Student: The target is ribosome-recycling factor, with this sequence: MIDDIKSDSEERMSRAIEALGTHFNKIRTGRAHPSILDGVMVSYYGSATPLSQVANVTVLDARTLSISPWEKNIVPEIEKAIMKSDLGLNPVTTGDLIRVPMPMLTEETRKGYIKRARAEAESARVSIRNVRRDALAEVKALVKDKEISEDDERRAADEIQQITNKYVAEVDKALSAKEKDLMEI

The starting minibinder is: EWERLARRIKSERLRRLYEEAVRLARAAGSERTIELLASIAIDYLDDPRLDEAEFAPRFRVLYDLFTQ

Computed backbone of the complex, before any changes:
Amino acid sequence: MIDDIKSDSEERMSRAIEALGTHFNKIRTGRAHPSILDGVMVSYYGSATPLSQVANVTVLDARTLSISPWEKNIVPEIEKAIMKSDLGLNPVTTGDLIRVPMPMLTEETRKGYIKRARAEAESARVSIRNVRRDALAEVKALVKDKEISEDDERRAADEIQQITNKYVAEVDKALSAKEKDLMEI
Amino acid sequence: EWERLARRIKSERLRRLYEEAVRLARAAGSERTIELLASIAIDYLDDPRLDEAEFAPRFRVLYDLFTQ
């Protein structure tokens, strides 16, 4: 019935928002995040050890990670591990603290990433509107089969449109947040 | 299919934007973008208002992928 059509529509639209988030995560922003170093293995007393087990990794600022090793003597091994990781990172050590600056995006690359983010948002909007189209077709079939009235159809169409507007607004919010992140680098 | 959709778009400016975006997407080998453009065109043709101001930006977002 109508409630099932609406519930299915919300579920499908929510999946479009999740897919958008996945696509946005593939667009590198240059923002410092400790997870960038999750795969780094450090030679600790001859044993390959995750970086998180020999140091505290925090965000120093929007584009810089801070690594505080628990032992001073492991600093050279941490630097080597980061350099070997093929992440394009160049650690800079001052005293006991290792700073890892994120490379800056060029103006040209940033503009390209913004265009890609906008296109992914439009893809999400298309998916959301396709869900609306399917839902309206199901409602119309119920009228044709005389399971609901035309007045019920009009009410259902309005409700489906309100759900659609909600999820399109979520796309707009996600895009704005992504654009802001891309502009801060 | 895109040629048939293009012929149904009465606004010459909107039709040209759609056609040019499709041309660029084809040259780039982006079947995904061609399908997105078609979906937007269908949404436009199904909208009883035929509001060019609402739909032109949607085509332009995809057009911009292939231009500087």

How does it sit?

Tutor: Its third and fourth helices lie against a helical stretch of the target. Binder Leu36, Ile40, Val61, Leu62 and Leu65 supply nonpolar contact, around target Ala119, Val126 and their neighbours. Binder Arg32, Asp43 and Arg58 form salt bridges with target Glu120, Arg133 and Glu122, respectively. All structures and binding changes here are computed predictions, not observations.

Student: What does Arg58Glu do in the binder's fourth helix?

Tutor: Arg58 pairs with target Glu122 while lying against the like-charged Arg129. The swap brings a large predicted loss, with no reliable bound arrangement. Glutamate might seem to suit Arg129, but it probably turns attraction to Glu122 into repulsion. The starting design remains the parent.

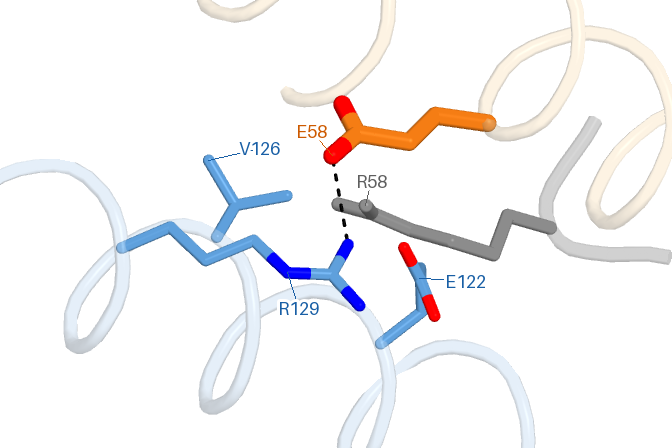
Binder swap Arg58Glu near target Glu122, Val126 and Arg129, with the old side chain gray, the new one orange and target residues blue. Here and below, any dashes link polar atoms that lie close in one sampled model; the text follows the consensus of the predictions, so the two can differ.

Student: And Leu36Asn, in the third helix?

Tutor: Leu36 rests against target Ser123 and Val126. This variant is predicted to bind much more tightly and becomes the parent. Asn36 keeps both contacts and hydrogen-bonds to Ser123, so its amide likely satisfies a hydroxyl that leucine could only cover. Elsewhere, binder Ser39 gains a backbone hydrogen bond with target Arg133 and binder Leu62 reaches Glu122, while binder Val61 leaves Ala119.

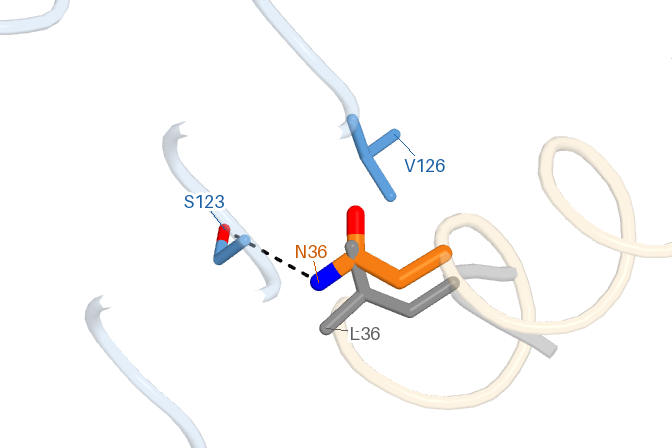
Binder swap Leu36Asn beside target Ser123 and Val126.

Student: How about Leu62Asn, Asp64Tyr and Thr67Gln together?

Tutor: Leu62 touches target Ala119 and Glu122, Asp64 grazes Lys115, and Thr67, in the tail, has a backbone hydrogen bond with that lysine. The variant badly underperforms in silico, and its placement is uncertain. Losing leucine's nonpolar surface could matter, but the swaps cannot be judged separately.

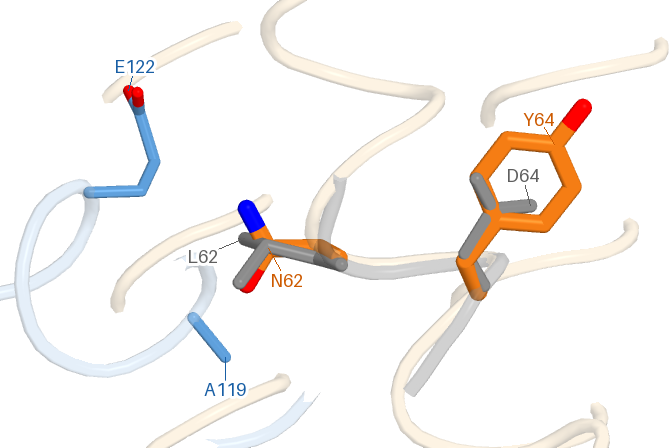
Asp64Tyr and Leu62Asn laid onto the parent's pose, with target Ala119 and Glu122.

Student: What about Arg32Lys, Ser39Ala and Leu65Pro?

Tutor: Arg32 bonds to target Glu120 and Ser123, Ser39 has its backbone link to Arg133, and Leu65 lies over Arg116 and Ala119. A much weaker binder is expected, with no dependable docking. Proline may disrupt the fourth helix, and lysine offers fewer hydrogen bonds than arginine, though neither effect is isolated.

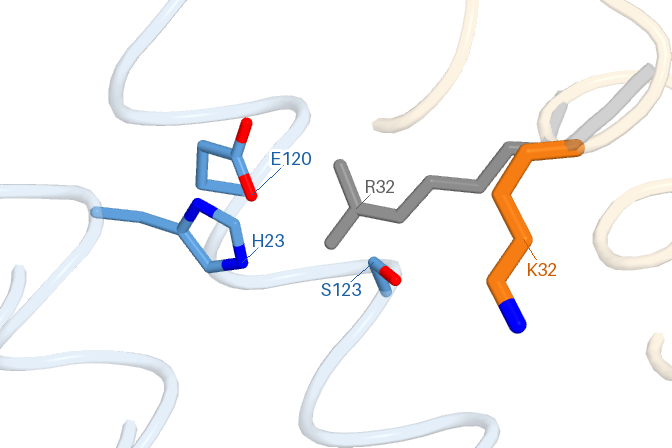
Arg32Lys laid onto the parent's pose, near target His23, Glu120 and Ser123.

Student: Could Ile40Arg reach the target's Glu122?

Tutor: Ile40 already sits against Glu122 and Val126. With arginine, the design is predicted to bind far more weakly, and no clear complex emerges. A long, charged side chain probably covers Val126 poorly and adds positive charge near target Arg129.

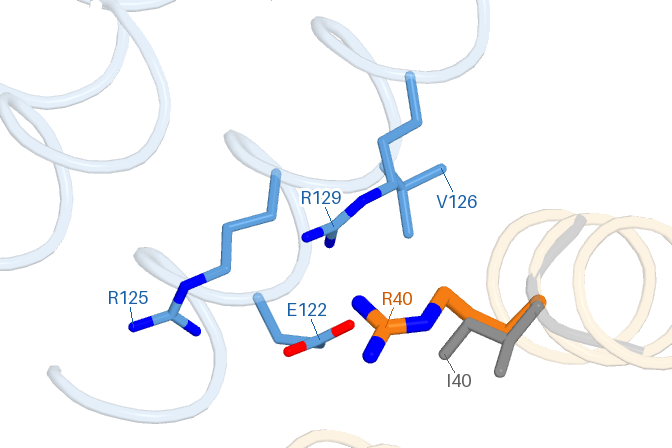
Ile40Arg laid onto the parent's pose, among target Glu122, Arg125, Val126 and Arg129.

Student: What happens with Asp43Phe?

Tutor: Asp43, in the third helix, is the partner of target Arg133. The predicted loss is large, and the binder finds no settled position. An aromatic ring can stack on arginine, but here it apparently cannot replace the salt bridge.

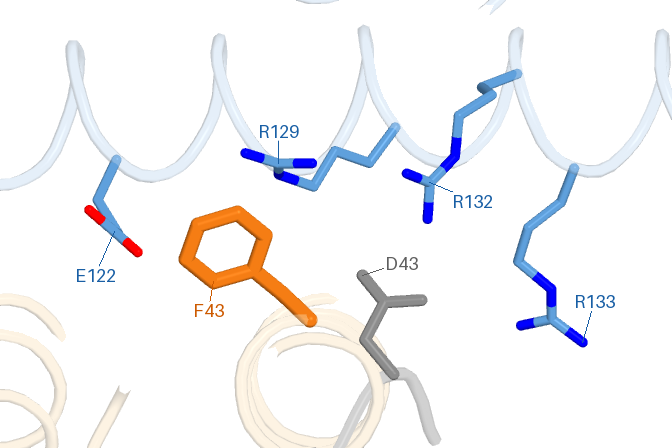
Asp43Phe with target Glu122, Arg129, Arg132 and Arg133.

Student: And Arg58Glu on the parent that carries Asn36?

Tutor: Arg58 still bridges to target Glu122 beside Arg129. The variant falls far short of the parent in silico, again without a trustworthy fit. Asn36 seemingly cannot offset the charge reversal.

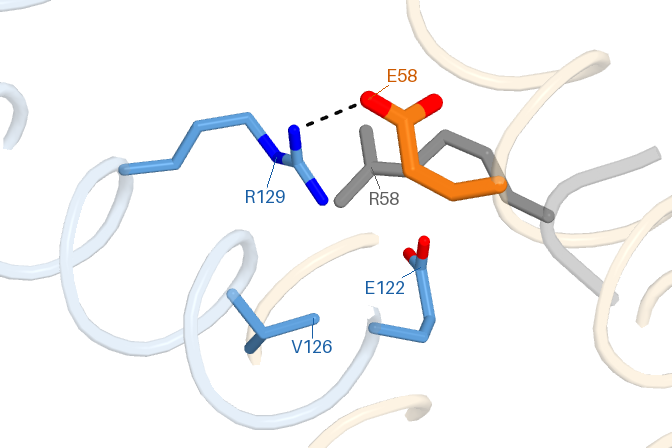
Arg58Glu beside target Glu122, Val126 and Arg129.

Student: What does Asn36Val do?

Tutor: Asn36 touches target Val126 and hydrogen-bonds to Ser123. Valine is expected to make a much weaker binder. It touches both residues but cannot form that bond, the likely cost. The surrounding contacts also revert: binder Ser39 loses Arg133, Leu62 loses Glu122, and Val61 returns to Ala119.

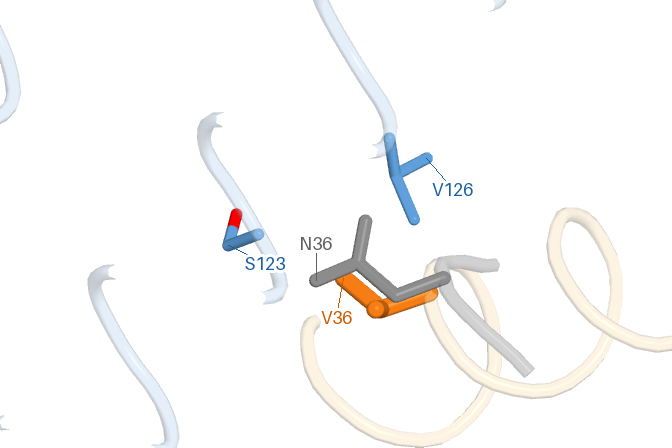
Asn36Val against target Ser123 and Val126.

Student: Suppose Arg32Tyr, Asn36Leu and Asp43Glu come together?

Tutor: Arg32 and Asn36 both bond to target Ser123, while Arg32 pairs with Glu120 and Asp43 with Arg133. The result is a large predicted loss. Tyr32 keeps the Ser123 bond but not the salt bridge, Leu36 makes contact without a hydrogen bond, and the longer Glu43 pairs with Arg129 instead. Binder Ser39 also loses its link. Leucine's earlier showing suggests it contributes, but the other swaps' shares are unknown.

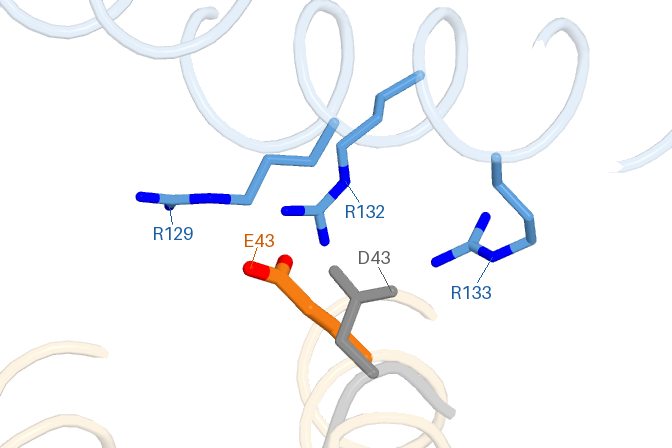
Asp43Glu near target Arg129, Arg132 and Arg133.

Student: And Arg32Tyr with Asp43Asn and Arg58Lys?

Tutor: The old residues form the salt bridges to target Glu120, Arg133 and Glu122. This combination is predicted to bind much more weakly, with no convincing bound structure. Tyrosine and asparagine remove charges, which may explain it. Whether lysine alone could serve at 58 stays open.

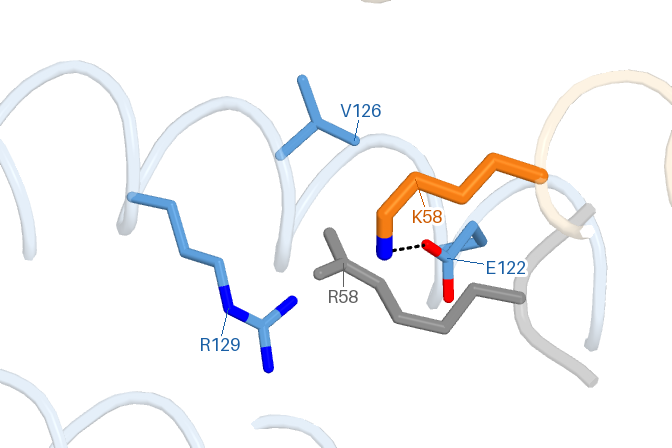
Arg58Lys near target Glu122, Val126 and Arg129.

Student: What about Ile42Asp?

Tutor: Ile42, in the third helix, only brushes target Arg133. The variant underperforms in silico, by a clear but not large margin. Asp42 stays at the fringe without forming a salt bridge, and binder Ser39 loses its bond to Arg133. Aspartate's poor helix-forming tendency may unsettle this segment.

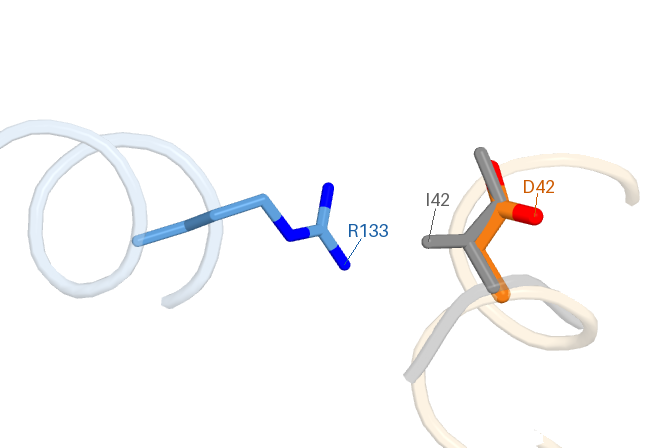
Ile42Asp near target Arg133.

Student: How does Asn36Thr compare?

Tutor: It replaces the amide bonded to target Ser123 with a hydroxyl, and the predicted loss is large. Thr36 touches Ser123 and Val126 but makes no hydrogen bond. Nearby contacts shift as they do with valine, and binder Arg32 also meets target His23. Polarity alone seems insufficient; asparagine's reach and geometry probably matter.

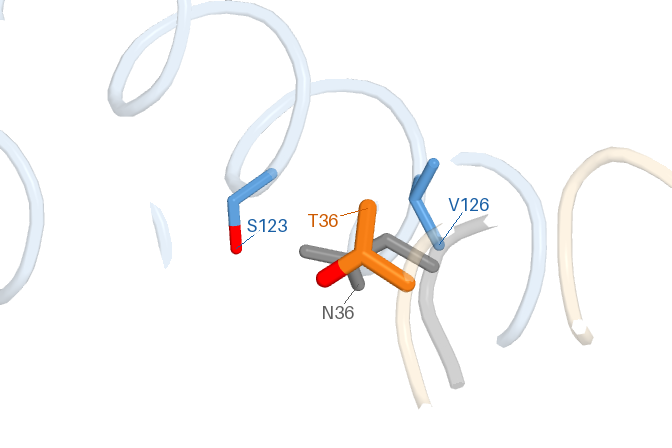
Asn36Thr beside target Ser123 and Val126.

Student: What if the swaps are Ile40Met, Arg58Met and Leu65Met?

Tutor: Ile40 covers target Glu122 and Val126, Arg58 pairs with Glu122, and Leu65 covers Arg116 and Ala119. The variant is expected to be a far weaker binder, and where it sits is unresolved. Methionine cannot keep the salt bridge, and flexible chains may fit less snugly than branched ones, but no single swap can be blamed.

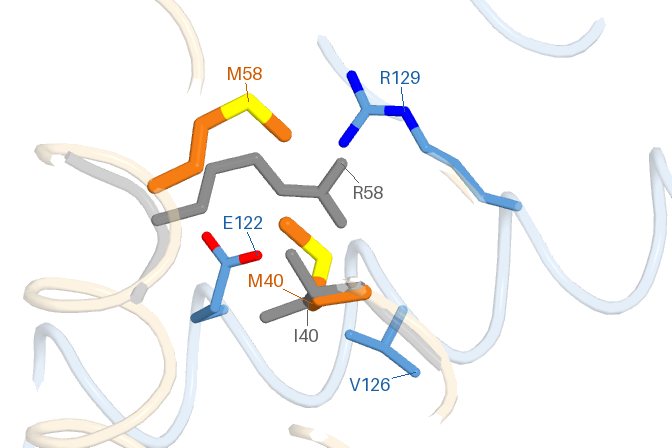
Arg58Met and Ile40Met laid onto the parent's pose, with target Glu122, Val126 and Arg129.

Student: And Asp43Ala?

Tutor: This removes the carboxylate facing target Arg133. It underperforms heavily in silico, leaving no reliable complex. Since small alanine and bulky phenylalanine both fare poorly, the missing charge pair is a likelier cause than crowding.

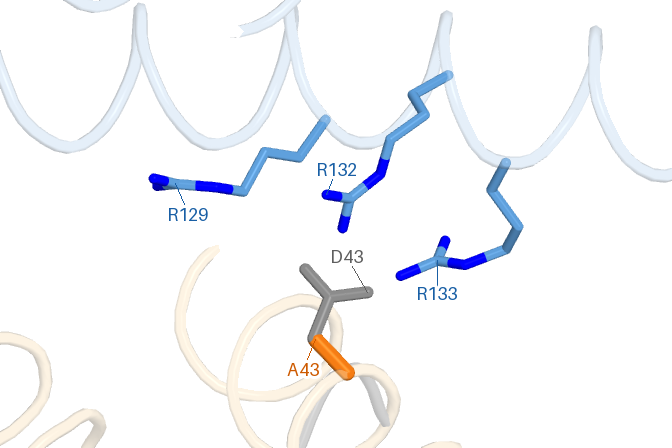
Asp43Ala laid onto the parent's pose, near target Arg129, Arg132 and Arg133.

Student: What about Ile34Val, Leu50Met and Val61Ile?

Tutor: Ile34 in the third helix and Leu50 in a loop have no lasting target contact, while Val61 leans on target Arg118. Together the swaps give a clear predicted gain, and this variant becomes the parent. Ile61 still touches Arg118, and Val34 and Met50 stay off the interface. Isoleucine may cover the arginine's nonpolar stem better, but the contacts do not explain the gain or single out a swap.

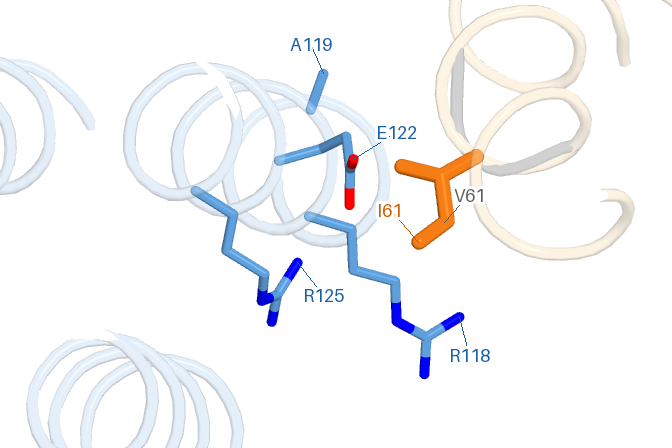
Val61Ile with target Arg118, Ala119, Glu122 and Arg125.

Student: And Ser30Asp?

Tutor: Ser30 lies in a binder loop without steady target contact. Predicted binding is essentially unchanged, so the parent stays. Asp30 likewise engages nothing on the target, which probably explains the indifference.

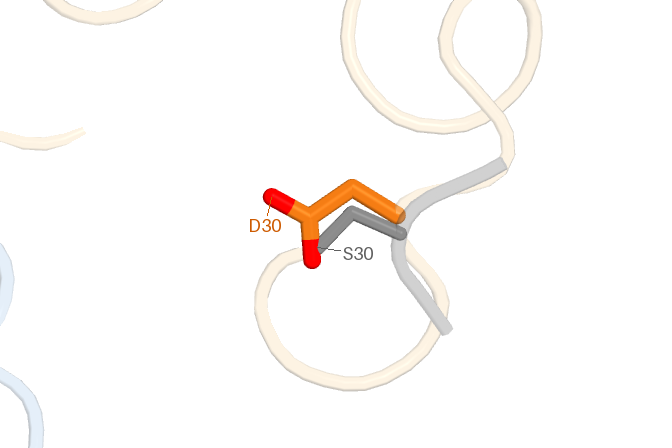
Ser30Asp, with no target residue close enough to be drawn.

Student: Which design is best overall?

Tutor: The one carrying Leu36Asn, Ile34Val, Leu50Met and Val61Ile, which is predicted to bind much more tightly than the start. Its modelled interface is well defined, and also has binder Ile42 against target Arg133 and a backbone hydrogen bond between binder Gln68 and target Lys115.

Its sequence is: EWERLARRIKSERLRRLYEEAVRLARAAGSERTVENLASIAIDYLDDPRMDEAEFAPRFRILYDLFTQ

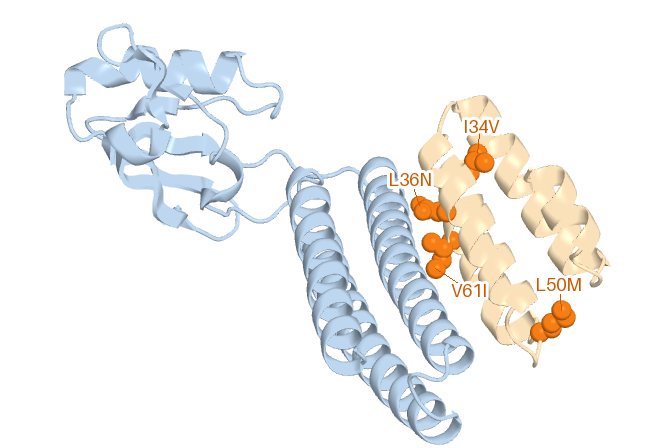
The whole final complex, with the target pale blue, the binder pale orange and side chains that differ from the start as orange spheres.

Student: So what does this target want from a binder?

Tutor: The predictions favor asparagine at binder position 36, bonded to target Ser123, with nonpolar Ile40 alongside on Val126. They favor Asp43 opposite target Arg133 and Arg58 opposite Glu122. Arg32 facing Glu120, and leucines at 62 and 65 over Ala119, look worth keeping, though they change only in combinations. Isoleucine at 61 is compatible with a predicted gain, and loop position 30 tolerates aspartate.

They disfavor leucine, valine or threonine at 36, arginine at 40, aspartate at 42, loss of the acid at 43 and charge reversal at 58. Proline within the fourth helix is best avoided on general grounds.